A tyrosine on a β-strand of the target, a YbjN domain-containing protein from Ottowia, lay at the heart of the site, with acidic and basic patches nearby. The starting nanobody covered it with CDR3, while CDR1 and CDR2 met the acidic patch. All structures and binding outcomes here were computed by a model, with nothing measured in an assay.

Target sequence: MTDHLPEGKLPDSIASIIEDMPLVISKISAGQLMNLAREEGYSCSLDEDGDLLWKMDGYTTYLFISKSGRIITFQTGFQCGDEDEAALLQRINQWHRGIRFARTYYEKRPENADLLKLELDIDLTGGVTKERLIDFLITCRDMFGKWRAEVLD

Starting nanobody: QVQLVESGGGLAKPGGSLRLSCVATGTLGKIQIMGWYRQAPGKDRELVAEIFKSGDTDYADSVKGRFTISRDDAKNAVYLQMSDLKSEDTAVYYCNILVIEETPDRKEPFQYWGQGTRVTVSS

Structure prediction before any mutation:
């Protein structure tokens, strides 16, 4: 079987696709994760700093990759309204009592609006399958939808 | 305190124009994205337009060619020039900014929303 591509220039995204993901993935680049997410139909792109943003349900969220390429962190953060802090902390506690995977927390900021955050990590150390990464993205989307309904709102 | 102050909404006739403005004040990190969303009664909030720090823009299909977004980083301001207004443009328009704050260990994205400015297009 011939193993060489035809002569010609390939775009960077095609070159990334031609480099097959191994069956066991222990690190990943932003470009590889973007391509995987786009293959699954998600609206993902790199910003000018090379960070991967993910637009879903009319919101912008981020997928950050650690320097080593071994940790992917789904993150979003929203300013709180003027709701009562005790009531907000009660909803956060109820979230953690009933929900796996994603963590949410409140951050008091004396100089800025207080923030409500949602985060979810996956550690690729030791290796994961491509299917596990796809499931991670599904979990992020599901958690974000639930979080908006149960904690943010 | 971070505050987003929107202005420029109001009543317009079909075919008319409005210019929305939003100024962000307070202690902010790096403003990566500035944009406008809108929400009509009984509908989900939708992106109208956004502009990145680089100047790159993205528009909803329904407003392409009619609306223009711009930003002024010296003032931490974003503007939406709306032309050829239609009745379906009637909504509350929300300013949105996304800030990236960086610590030694990680980046943290935060979004801030304005209180909204009403745009009504009717004959």

Numbering runs sequentially along each chain, not by an antibody scheme, and all substitutions were in the binder.

The first candidate, E50D, shortened a CDR2 glutamate paired with the target's Lys55. Predicted binding was about the same, and the starting design remained the running best. Aspartate kept the salt bridge, suggesting that either length could serve.

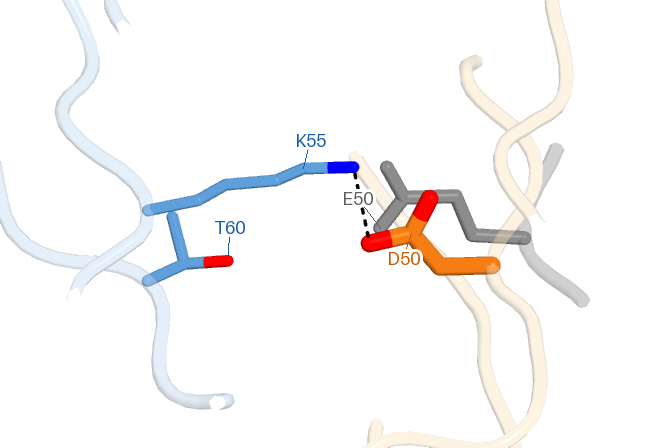
E50D near target Lys55 and Thr60, with the old side chain gray, the new one orange and target residues blue. These views use one predicted model apiece and draw its polar contacts as dashes; the discussion ignores those that don't recur across predictions.

F110I replaced a CDR3 phenylalanine that rested against target Leu115 and Lys117. Predicted affinity was higher, making this the running best. Isoleucine kept only the Leu115 contact, while the binder's N-terminus gained contacts with target Asn112. The smaller hydrophobic group may have let the binder settle more comfortably.

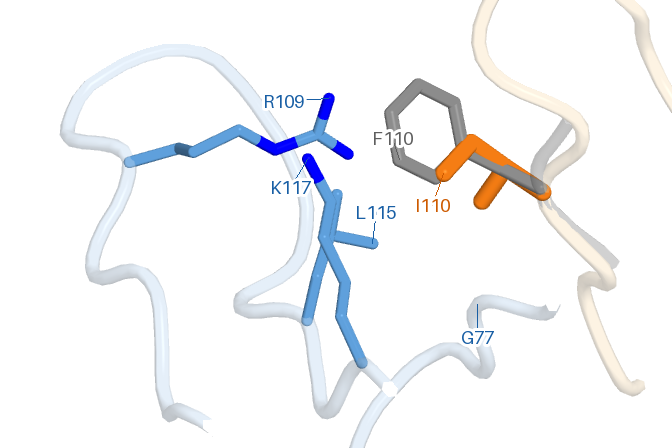
F110I beside target Leu115 and Lys117.

E108D shortened a CDR3 glutamate that bridged to target Lys117 but lay near target Glu107. The candidate ranked about level and was set aside. Aspartate kept the bridge and hydrogen-bonded to target Gln75, but approached target Glu119, perhaps trading one repulsion for another.

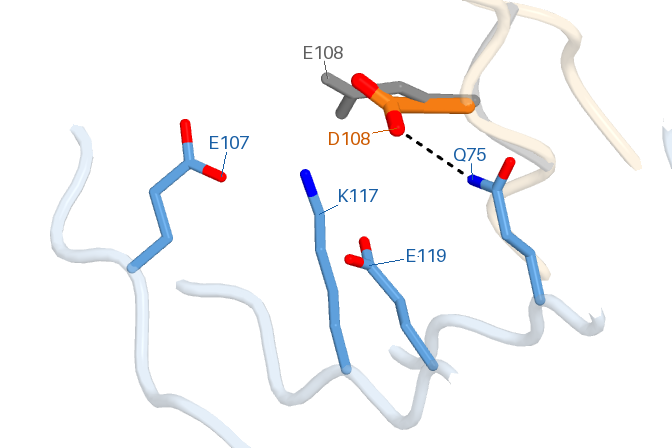
E108D among target Gln75, Glu107, Lys117 and Glu119.

R106Q removed a CDR3 arginine that bonded to the target's Glu119 and Tyr105, close to its Arg103 and Lys117. Predicted affinity hardly moved, and arginine stayed. Glutamine made no lasting contact, so the arginine's attractions and repulsions may have roughly cancelled.

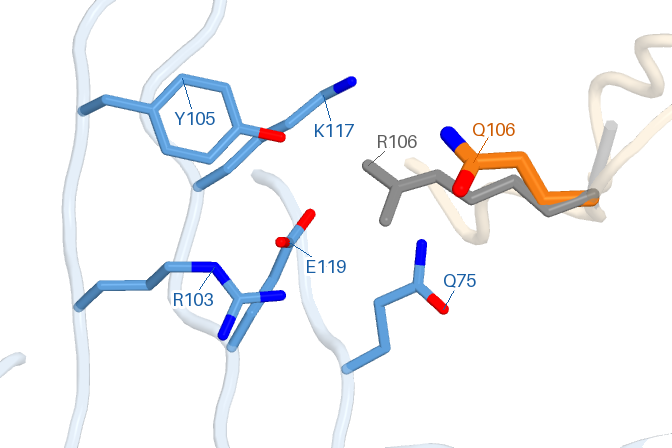
R106Q near target Arg103, Tyr105, Lys117 and Glu119.

In CDR1, Q32K replaced a glutamine hydrogen-bonded to target Asp47 and Glu48. Predicted binding was stronger, and the substitution was carried forward. Lysine formed salt bridges with target Asp47, Glu48 and Asp49, and its positive charge probably suited this acidic cluster better than a neutral amide.

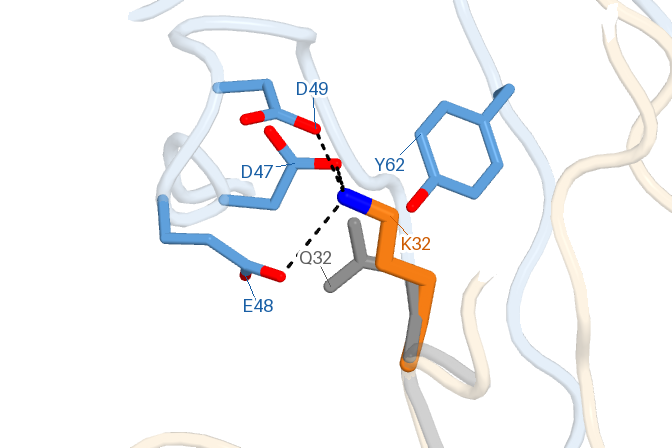
Q32K facing target Asp47, Glu48 and Asp49.

I100L altered a CDR3 isoleucine lying against the central tyrosine, target Tyr62. The ranking was essentially unchanged, so isoleucine remained. Leucine only grazed target Asp51, Tyr62 and Phe64, suggesting that a looser aliphatic fit was tolerable.

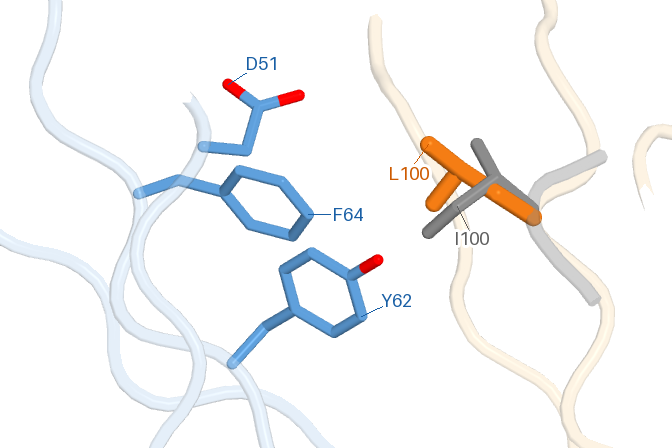
I100L near target Asp51, Tyr62 and Phe64.

The next candidate combined I100L, E101D and E108M, at CDR3 positions touching target Tyr62, Arg109 and Lys117, respectively. It was predicted to bind far worse and was dropped. Leucine shifted to target Phe64, aspartate kept the Arg109 bridge, and methionine merely brushed target Gln75 and Lys117. Losing the Lys117 charge pair may have hurt, but this candidate could not separate the causes.

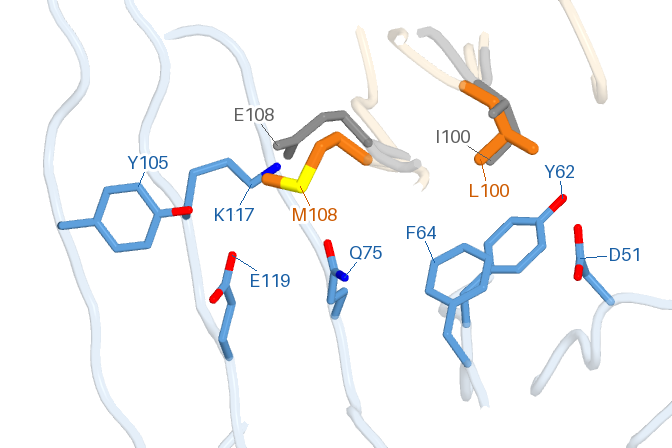
E108M and I100L with target Tyr62, Phe64, Gln75 and Lys117.

E50Y, K53R and Y112K also came together. In CDR2, Glu50 had paired with target Lys55 and Lys53 had leaned on target Glu48, while CDR3's Tyr112 had touched target Gln79 and Arg109. Predicted affinity was much lower, and none was kept. The binder's Arg53 gained bridges to target Glu48 and Asp49, but Tyr50 met target Lys55 without a charge pair, and Lys112 lost the hydrogen bond to target Arg109. Any of the substitutions could have contributed.

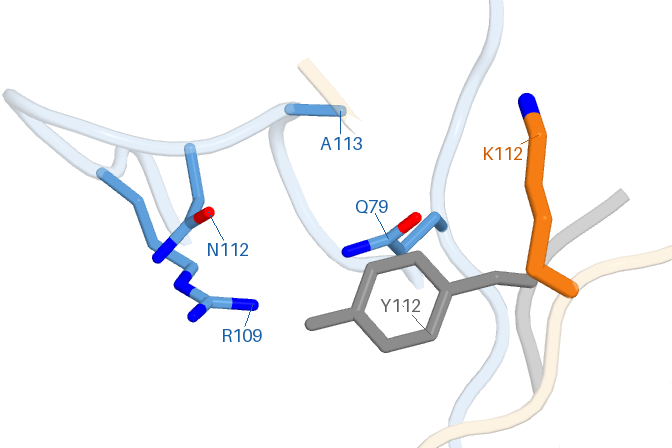
Y112K near target Gln79 and Arg109.

I100Y put an aromatic ring in place of the isoleucine on target Tyr62. This candidate ranked far worse than the running best. The new tyrosine touched target Tyr62 and Phe64 and hydrogen-bonded to Asp51, but framework contacts with target Asn112 and Tyr59 disappeared. Its bulk may have shifted the binder's seating.

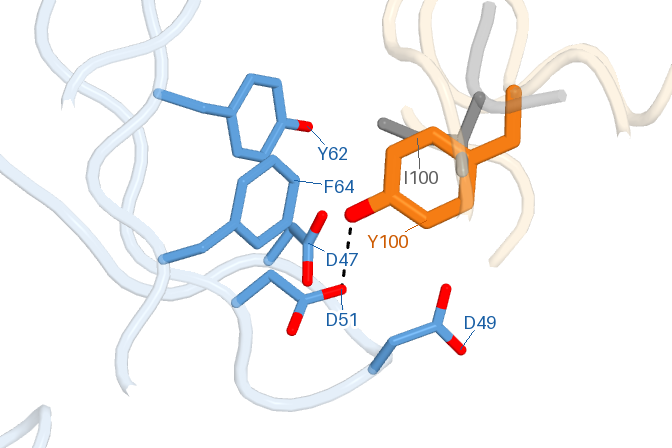
I100Y beside target Asp51, Tyr62 and Phe64.

K53R, now alone, exchanged the CDR2 lysine resting on target Glu48. Predicted binding was much weaker, so lysine stayed. Arginine again bridged to target Glu48 and Asp49, while the binder's Lys32 swapped target Glu48 for Asp51. The contacts do not readily explain so large a loss, but this substitution could have accounted for the earlier combination's result.

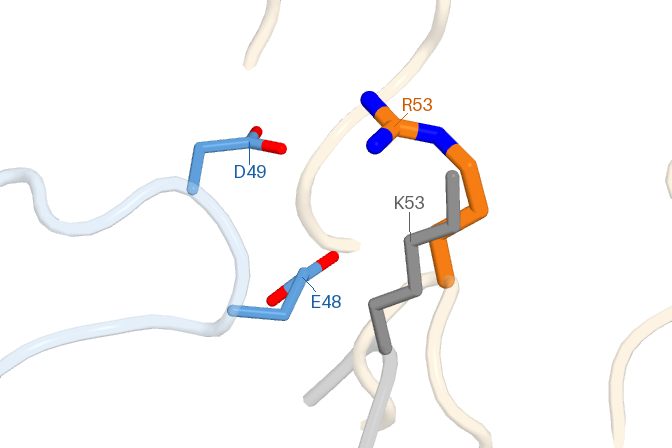
K53R facing target Glu48 and Asp49.

Y112W enlarged the CDR3 tyrosine that lay on target Gln79 and hydrogen-bonded to Arg109. It was predicted to bind about equally well and was not adopted. Tryptophan lost the hydrogen bond but spread onto target Asn112, Ala113 and Leu115, which possibly compensated.

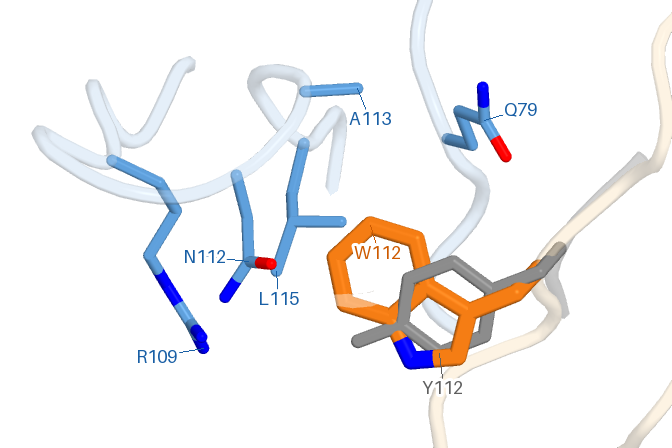
Y112W among target Gln79, Arg109, Asn112, Ala113 and Leu115.

K107H replaced a CDR3 lysine that paired with target Asp51 and lay along Phe64. The candidate ranked far worse and was discarded. Histidine kept the Phe64 contact and a backbone hydrogen bond to target Gln75, but lost the salt bridge. Shorter and mostly uncharged, it was probably a poor partner for the aspartate.

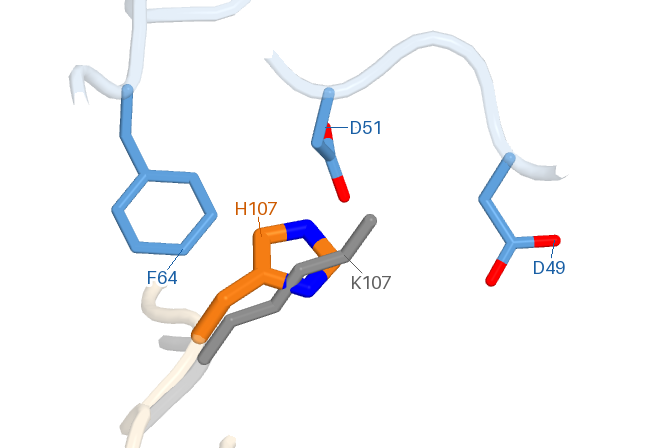
K107H near target Asp51 and Phe64.

F52Y added a hydroxyl to the CDR2 ring touching target Leu53. With predicted affinity little changed, phenylalanine was retained. Tyrosine made the same contact, suggesting that the ring did the work.

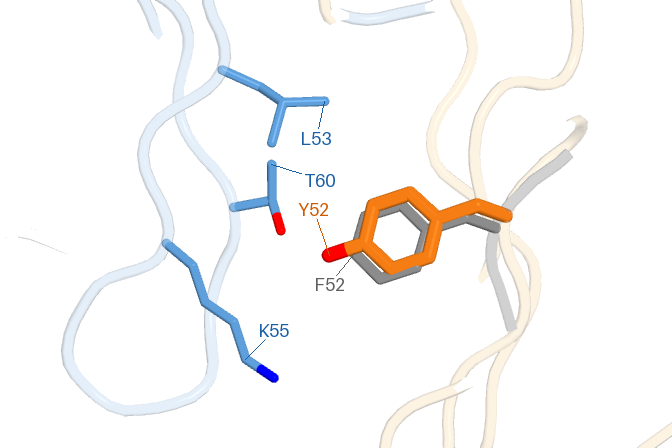
F52Y beside target Leu53 and Lys55.

I110S put a small polar residue where isoleucine met target Leu115. Predicted binding was weaker, and the running best stood. Serine still touched Leu115 and hydrogen-bonded to target Arg109, but the N-terminal contacts gained with F110I were lost. Together, the variants suggested a preference for a medium-sized hydrophobic side chain.

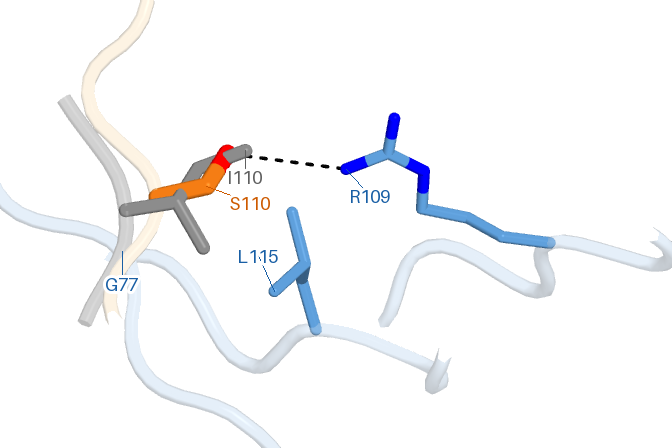
I110S near target Arg109 and Leu115.

E101D alone shortened the CDR3 glutamate paired with target Arg109. Predicted affinity was far lower, so glutamate stayed. Aspartate held no stable contact, suggesting that reach mattered. It had kept the bridge in the earlier combination, which also fared badly, so even a bridge it could form may have been strained.

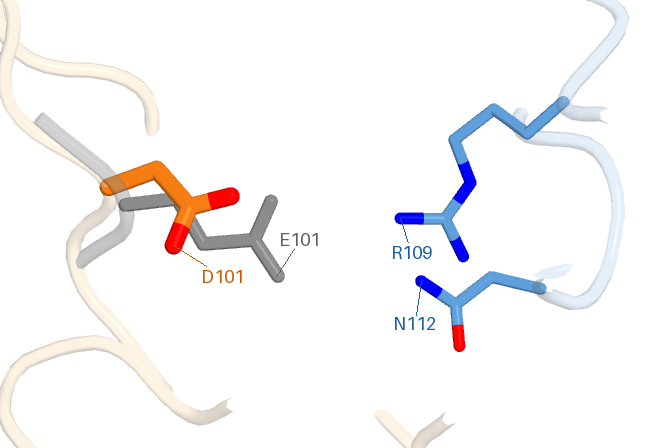
E101D near target Arg109 and Asn112.

Another candidate joined I100V, E108D and Q111Y in CDR3. Ile100 had touched target Tyr62, Glu108 had paired with target Lys117, and Gln111 had rested on target Phe78 while hydrogen-bonding to the backbone of Thr60, Gly77 and Gln79. It was predicted to bind better and became the running best. All these contacts survived, and the new tyrosine also reached target Tyr59. Added aromatic contact is a plausible reason, since E108D had earlier been neutral, but neither Q111Y nor I100V was isolated.

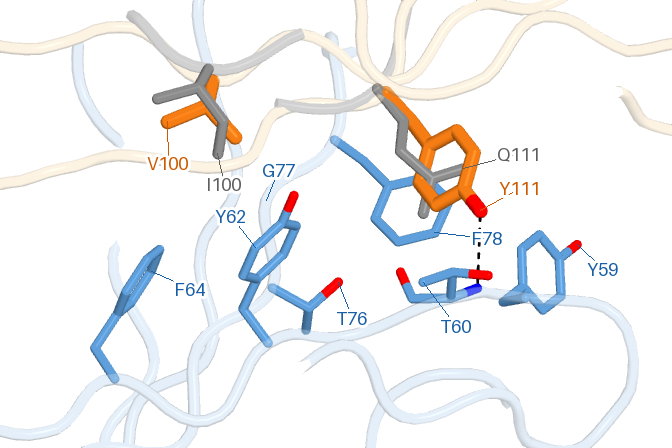
Q111Y and I100V with target Tyr59, Thr60, Tyr62 and Phe78.

P109H replaced a CDR3 proline nestled among target Tyr62, Phe64 and Gln75. The candidate ranked worse, and proline was kept. Histidine preserved the backbone pairing with target Gly77 and hydrogen-bonded to Asp51, but left Phe64 and Gln75, while the binder's Val100 lost its contact. Proline's compact, rigid ring probably helped shape the loop.

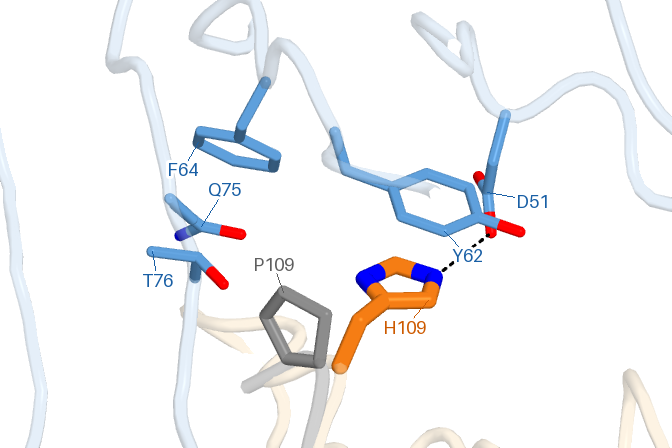
P109H among target Asp51, Tyr62, Phe64 and Gln75.

K32R, L98R and D108L changed the lysine at the acidic cluster, a CDR3 leucine on target Thr60 and Tyr62, and the aspartate paired with target Lys117. Predicted binding was weaker, and none was carried forward. Arg32 bridged to target Asp47, Asp49 and Asp51, Arg98 traded nonpolar contacts for a hydrogen bond to the backbone of target Thr60, and Leu108 touched target Lys117 without a salt bridge. Lost hydrophobic contact and charge pairing may both have contributed.

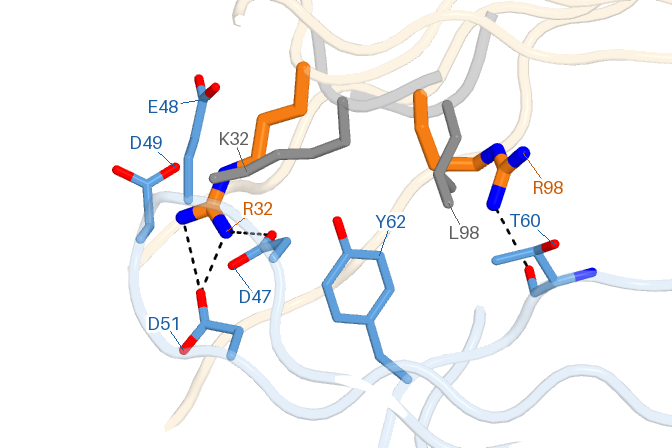
K32R and L98R with target Asp47, Asp49, Asp51, Thr60 and Tyr62.

The overall best design carried Q32K, I100V, E108D, F110I and Q111Y. It ranked far better than the start, and its interface was predicted with confidence.

Final nanobody: QVQLVESGGGLAKPGGSLRLSCVATGTLGKIKIMGWYRQAPGKDRELVAEIFKSGDTDYADSVKGRFTISRDDAKNAVYLQMSDLKSEDTAVYYCNILVVEETPDRKDPIYYWGQGTRVTVSS

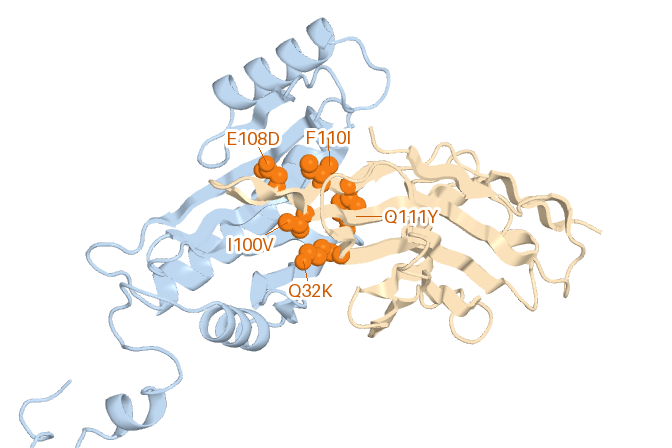
The final complex, with the target pale blue, the binder pale orange and side chains that differ from the start as orange spheres.

For this target, the predictions favor a CDR3 that pairs its backbone with target Gly77 and Gln79 and covers the surrounding hydrophobic surface. In the binder, that means proline at 109, modest aliphatic side chains at 98, 100 and 110, and aromatic rings at 111 to 113, with 111 and 113 against target Tyr59 and Phe78. Around this core they favor lysines at binder positions 32, 53 and 107 facing the acidic patch, a full-length glutamate at 101 for target Arg109, and either acid at 50 and 108 for target Lys55 and Lys117. They disfavor tyrosine at 100, serine at 110, histidine at 107 or 109, and even the conservative K53R and E101D. An added hydrogen bond or salt bridge did not by itself bring stronger predicted binding, and the side chain's size and reach appeared to matter as much as its charge.